Q: The target is a carbohydrate binding module xylan-binding domain-containing protein from Hyphomicrobiales.

Target sequence: MKTFLSIAATAAFAAIQLSGATADTAGTRVTVQIAGEAYEGQPEFEVRFGGQVIGRGELTAGIDTVSEGRLFFSPDPDKYLETFEFMVSDKDFQRNAALTVHLMNDRFKEEAWGRDRNIFIRSITVNGKKVFSRNLQLETDAKPEKVDYQAGLLPVYRQNQRAVAQPPAGGWPSPDGRTSRLTVQPHIPAAGG

Starting minibinder: MLKGVKLDEDEKFRMRDIGYLVEPRSGGRMLRRTIERVIEEYEDSLPPESLEKIRKALLQFVQ

Computed backbone of the complex, before any changes:
Amino acid sequence: MKTFLSIAATAAFAAIQLSGATADTAGTRVTVQIAGEAYEGQPEFEVRFGGQVIGRGELTAGIDTVSEGRLFFSPDPDKYLETFEFMVSDKDFQRNAALTVHLMNDRFKEEAWGRDRNIFIRSITVNGKKVFSRNLQLETDAKPEKVDYQAGLLPVYRQNQRAVAQPPAGGWPSPDGRTSRLTVQPHIPAAGG
Amino acid sequence: MLKGVKLDEDEKFRMRDIGYLVEPRSGGRMLRRTIERVIEEYEDSLPPESLEKIRKALLQFVQ
């Protein structure tokens, strides 16, 4: 029995399903700790592994920027942290690929500052290897700017931005402790790759 | 619509990016002093005319 846990949090799919009994089939667990700011709805995000979509999520309890205020003003911002778990099959596991988290449904009030949808990444974890916000990269398609002054959270304010977790040296760990057949002493390849 | 300031598309993107640096430094507020500091950090990154327009635009969001 293959166990998978995928959260695709849109209005079309907010339910998580678990197949019946636990299974012996190995799978990679990807976990995202994330907080949100809501404006006319909750922020939605997409997770990719080496460019492949492995899941989507919608925050359910992001702070409402109109009625509750900003995450920065909360006396306990950690109460808005949500945890999303994505199970990735062995065939989709990519030992040396990055994970990315991308805001899907940006929205803001042009005439007011601070009424917008935003996501804030605390960590991305692959099979127990956690990458905290300070070690995440922020990639952008526009003009790159560094935005990392959030206390333990990496803001992703715009749809053209992605939080990026690079694999550690030697790649992501396997769920069973299995190692890749290519784990012995990597060489510097001539053409990369 | 921002009063008395016309921003081209790049200036609009940069205005938002600068504002997103101001927020974490000032506890989520658009504070004048923090806006001025971040603008100073960008003096070598954008033309002075563009920075002045962006500054004027951001100051309309103070408080």
């Amino acid at each position: 029995m293959k166990t998978f846990l995928s959260i695709a949090a849109t209005a079309a799919f907010a339910a998580i399903q678990l197949s019946g009994a636990t299974a012996d089939t190995a799978g990679t667990r990807v976990t995202v700790q994330i907080a949100g700011e809501a404006y006319e709805g909750q922020p939605e995000f997409e997770v990719r592994f080496g460019g492949q979509v492995i899941g989507r999520g919608e925050l359910t309890a992001g702070i409402d920027t109109v009625s509750e205020g900003r995450l920065f003003f909360s006396p306990d911002p950690d109460k808005y942290l949500e945890t999303f778990e994505f199970m990735v099959s062995d065939k989709d596991f990519q030992r040396n690929a990055a994970l990315t988290v991308h805001l899907m449904n940006d929205r803001f009030k042009e005439e007011a500052w601070g009424r917008d949808r935003n996501i804030f990444i605390r960590s991305i974890t692959v099979n127990g290897k956690k990458v905290f916000s300070r070690n995440l990269q922020l990639e952008t398609d526009a003009k790159p700017e560094k935005v990392d002054y959030q206390a333990g959270l990496l803001p992703v304010y715009r749809q053209n931005q992605r939080a990026v977790a690079q694999p550690p040296a030697g790649g992501w760990p396997s769920p069973d402790g299995r190692t890749s057949r290519l784990t012995v002493q990597p060489h510097i390849p001539a053409a990369g790759g | 619509m921002l009063k008395g300031v016309k921003l081209d598309e790049d200036e609009k993107f940069r205005m938002r990016d600068i504002g997103y640096l101001v927020e974490p430094r000032s506890g989520g507020r658009m504070l004048r002093r923090t806006i001025e500091r971040v603008i100073e950090e960008y003096e070598d990154s954008l033309p002075p005319e563009s920075l002045e327009k962006i500054r004027k635009a951001l100051l309309q969001f103070v408080q």

A: All structures and binding effects here are computed and would need experimental confirmation.

Q: What is the predicted binding consequence of M1→N + F13→N + L21→A + P24→M?

A: Improvement, and a large one. In the binder's first helix, N13 keeps phenylalanine's backbone hydrogen bond to target R158 and adds a polar side-chain contact. M24 rests on target L138 and Y157, where proline met F72. A21 gives up target V147, and N1 grazes E111. Binder R16 also gains a salt bridge to target D106. No mutation can take individual credit, and this candidate becomes the parent sequence.

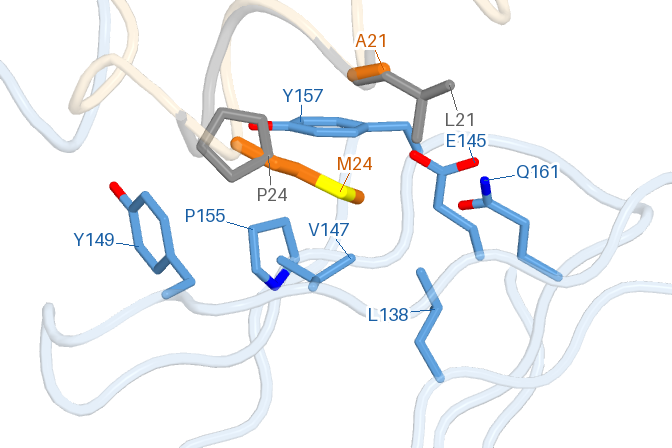
P24→M and L21→A near target L138, V147 and Y157, with the old binder overlaid on the new pose (old side chains gray, new orange, target blue). Here and below, any dashes link polar atoms that lie close in one sampled model; only those that persist from model to model count as bonds in the text.

Q: Does Y20→Q do anything to predicted binding?

A: Yes, it weakens it. Glutamine at this first-helix position still lies against target W113, Y157 and R158, but loses tyrosine's hydrogen bond to D116. The longer aromatic side chain probably suits both jobs better, so Y20 stays.

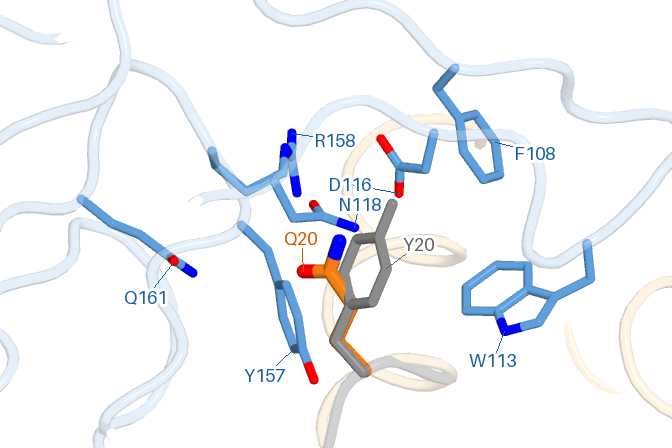
Y20→Q with target W113, D116, Y157 and R158.

Q: True or false: with E23→L, the binder is predicted to bind less well than the parent sequence.

A: True, far less well, with no reliable placement. E23, in the first helix, forms a salt bridge with target R70 and hydrogen bonds to W113 and Y157. Leucine can supply neither, which likely explains the rejection.

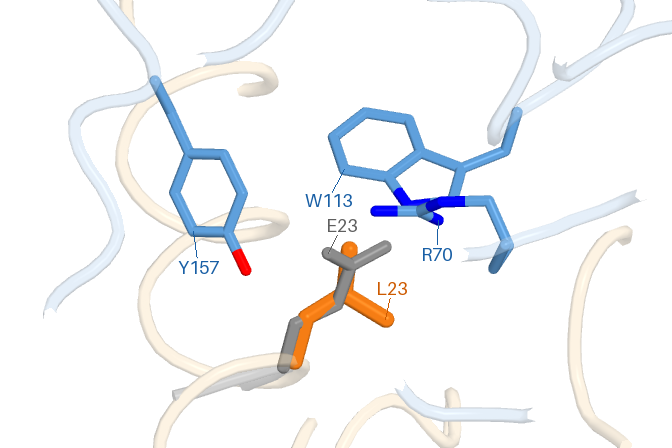
E23→L overlaid on the earlier pose, near target R70, W113 and Y157.

Q: Is R16→F + Y20→Q + A21→M + F61→N expected to enhance or reduce affinity?

A: To reduce it greatly. The pose is uncertain, so only the old contacts offer clues. The candidate removes the groups that reach target D106 and D116, plus the third-helix ring that covers target E111, A112 and W113. The parent sequence stands.

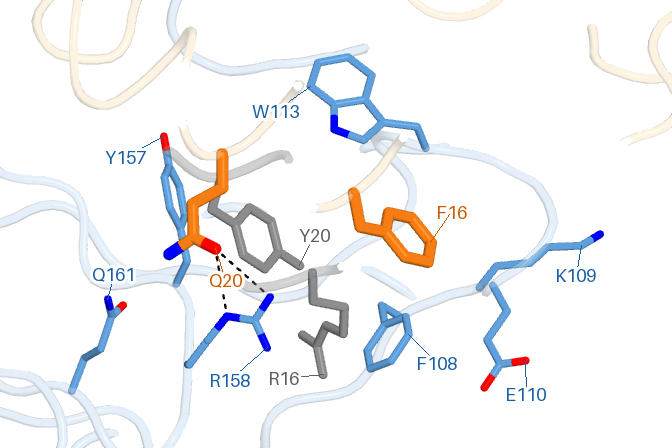
R16→F and Y20→Q with target F108, W113, Y157 and R158.

Q: Does R16→E + Y20→W + S45→N + L58→K disrupt the modelled association?

A: Yes, severely, and no dependable pose emerges. Binder E16 would face the like-charged target D106, W20 lacks tyrosine's hydroxyl, and K58 puts charge where leucine met target W113. Binder S45 only skims target K143. The causes cannot be separated, and nothing is kept.

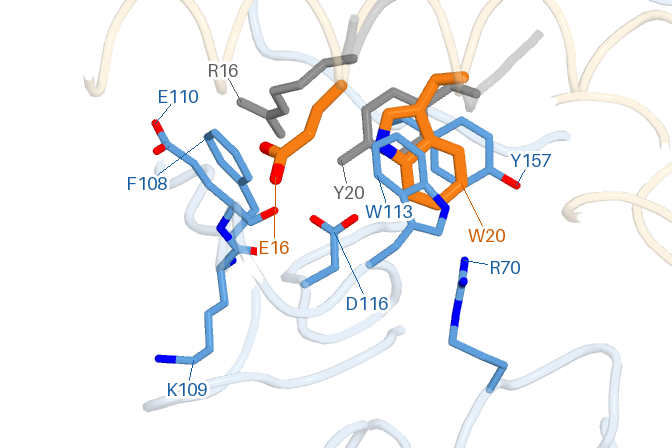
Y20→W and R16→E overlaid on the earlier pose, near target F108, W113 and D116.

Q: Does the R16→H candidate retain less predicted affinity than the parent sequence?

A: Yes, much less. Histidine in the first helix contacts target F108 and W113, but the D106 salt bridge disappears, as do binder N13's hydrogen bonds to target R158. Arginine's reach and charge appear to matter, and R16 remains.

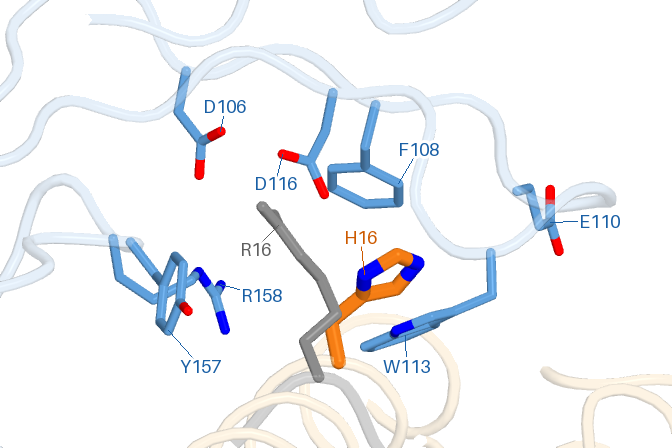
R16→H with target D106, F108, W113 and R158.

Q: What is the prediction for binding with F61→R?

A: Decline, a steep one, leaving the pose unresolved. Binder F61 sits against the target's E111–W113 loop. A flexible, charged arginine presumably cannot replace that flat hydrophobic surface, even with a glutamate nearby. F61 stays.

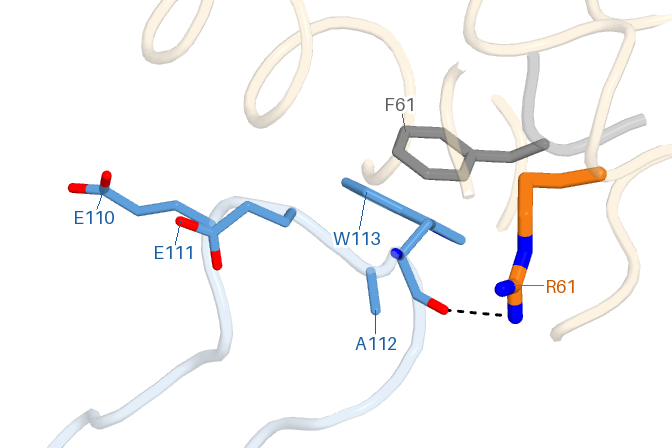
F61→R beside target E111, A112 and W113.

Q: Does L2→A + K12→L + N13→R + E23→Y have any effect on predicted binding?

A: Yes, it weakens it sharply, with no trustworthy pose. Binder K12 and E23 lose the charges that pair with target E110 and R70, while R13 could repel target R158. Binder L2 has only glancing contact to lose. Any of these may contribute, and all are dropped.

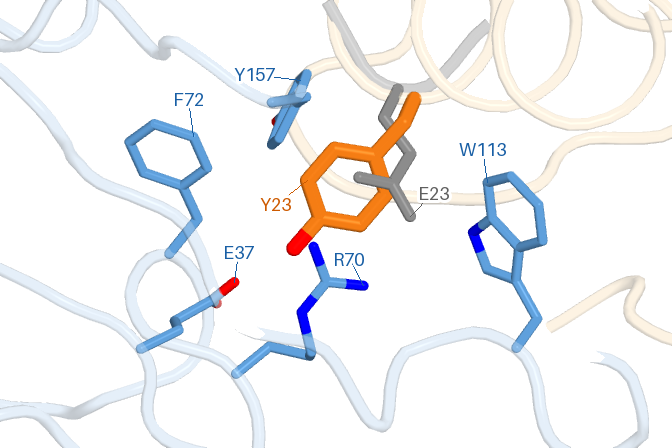
E23→Y overlaid on the earlier pose, near target R70, F72 and W113.

Q: True or false: N1→S + R16→A + E41→Q + F61→Q is expected to bind less well than the parent sequence.

A: True, by a wide margin, and its placement is uncertain. Binder N1 and E41 hardly meet the target, so losing R16's salt bridge and F61's ring seems the likelier cause. The parent sequence is unchanged.

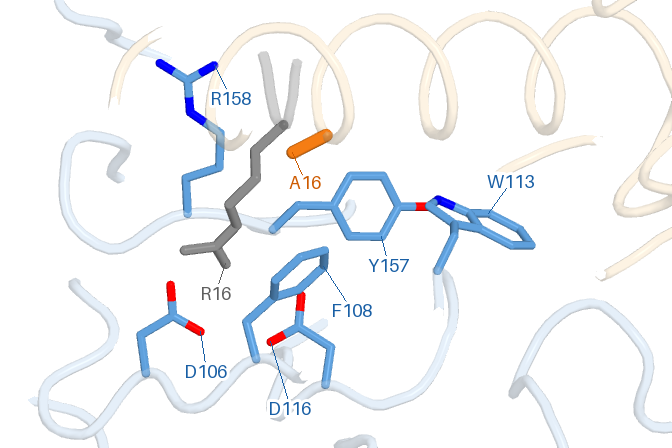
R16→A with target D106, F108 and R158.

Q: Is L2→P expected to be affinity-enhancing or affinity-reducing?

A: Enhancing. Like leucine, proline in the binder's opening loop only brushes target E110. However, binder N1 gains a backbone hydrogen bond to E110, and binder R14 a salt bridge to target D141, while N13 trades its hydrogen bonds with target R158 for packing. Proline may help by stiffening the loop. This is the new parent sequence.

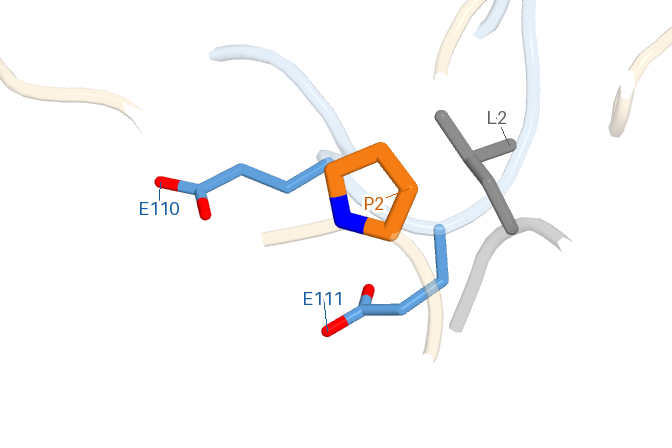
L2→P beside target E110 and E111.

Q: Is the association predicted to be disrupted by P2→V + R16→I + M24→E + F61→W?

A: Yes, heavily, without a settled pose. Binder I16 cannot pair with target D106, and E24 brings charge where methionine now nestles against target F72 and F73. The candidate also loses P2 and enlarges the ring at binder position 61. Blame cannot be assigned, and it is discarded.

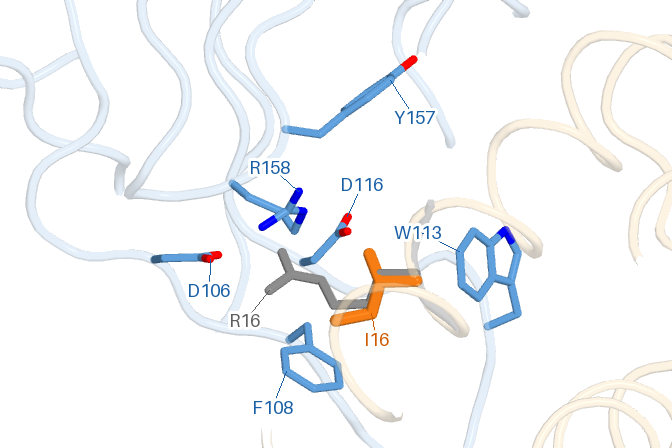
R16→I overlaid on the earlier pose, near target D106, F108 and Y157.

Q: Does E41→M leave less predicted affinity than the parent sequence has?

A: Yes, far less. Glutamate in the binder's second helix only grazes target K143, whereas methionine makes a backbone hydrogen bond to it. Binder R14 loses its bridge to target D141, and attraction to K143 may fade, but the contacts don't fully explain so large a drop. E41 stays.

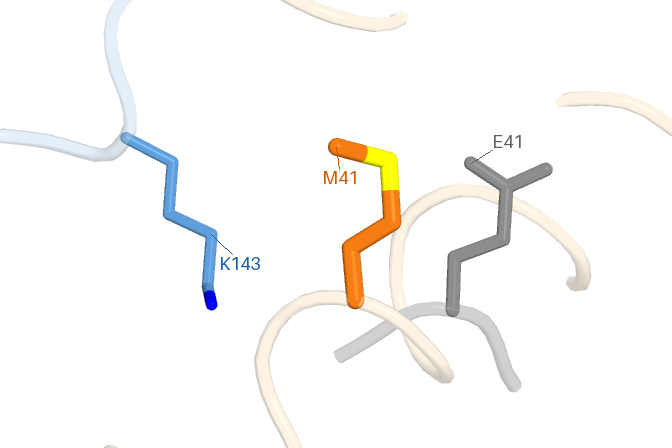
E41→M beside target K143.

Q: How is binding predicted to respond to M15→Y?

A: Decline. Methionine in the first helix lightly touches target F108 and W113. Tyrosine presses against both and hydrogen-bonds to the E110 backbone. Yet binder R14 loses target D141, and R16 its hydrogen bond to the target's Y157 backbone. The added bulk may shift the helix, so M15 is retained.

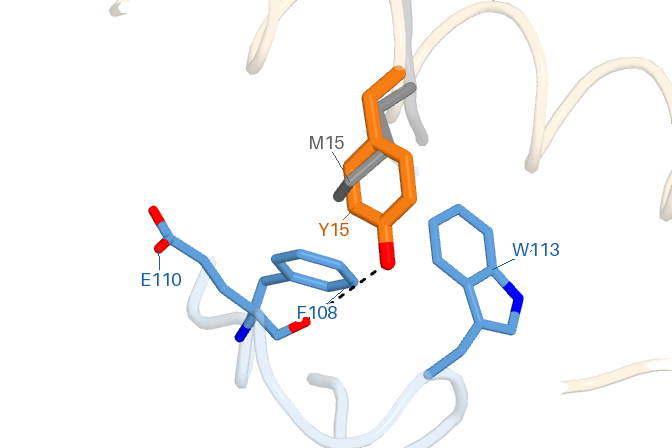
M15→Y with target F108, E110 and W113.

Q: Does N1→M + M15→P + R29→K + T34→P alter predicted binding?

A: Yes, it weakens it greatly, and the pose is unreliable. Binder N1 bonds to target E110 through backbone, M15 makes slight contact, and R29 and T34 make none consistently. Prolines in the first and second helices plausibly damage the fold. None carries forward.

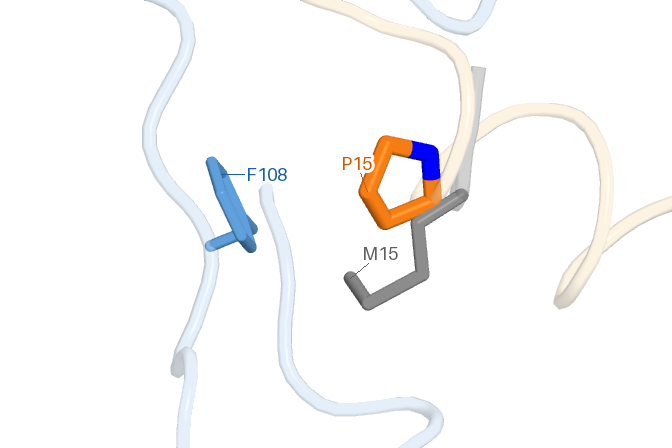
M15→P overlaid on the earlier pose, near target F108.

Q: True or false: P2→S + R16→V + E23→Q + M24→L is predicted to bind less well than the parent sequence.

A: True, far less well, with no convincing placement. Binder V16 and Q23 cannot form salt bridges with target D106 and R70, probably outweighing the loss of P2 or the milder swap beside target F72 and F73. It is set aside.

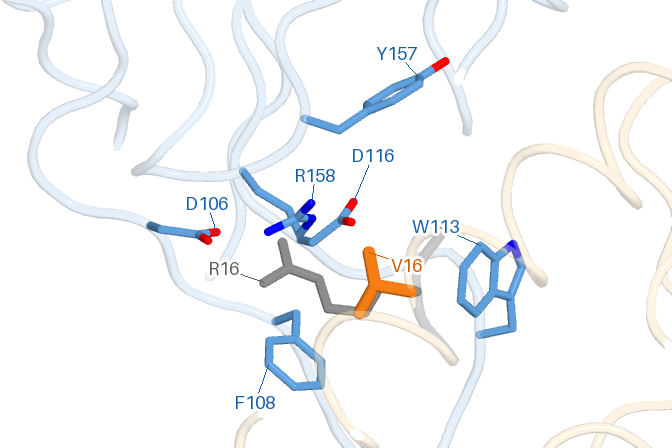
R16→V overlaid on the earlier pose, near target D106, F108 and R158.

Q: Which design comes out best?

A: The one carrying M1→N + L2→P + F13→N + L21→A + P24→M, predicted to bind far better than the start, with a confidently modelled interface.

Its sequence: NPKGVKLDEDEKNRMRDIGYAVEMRSGGRMLRRTIERVIEEYEDSLPPESLEKIRKALLQFVQ

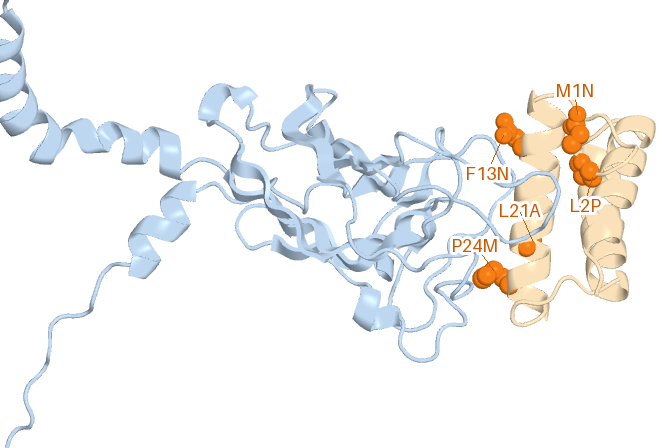
The final complex, target pale blue and binder pale orange, with side chains changed from the start as orange spheres.

Q: What does this target want from a binder?

A: The predictions favor a helix that combines aromatic packing with well-placed charges on the target's loops. Single mutations support arginine at binder position 16 for target D106, tyrosine at 20 for W113, Y157 and D116, and glutamate at 23 for R70. They also favor phenylalanine at 61 against the target's E111–W113 loop, proline at 2 and glutamate at 41.

Less directly tested are binder K12, R14 and D17, which pair with target E110, D141 and R158, and binder M24 and M30, which cover target F72, F73 and W113.

The predictions argue against removing the salt bridges, replacing the binder's contacting aromatics with polar side chains, adding bulk at position 15 and, tentatively, putting prolines within the helices. A new local contact can still accompany weaker predicted binding when others are lost.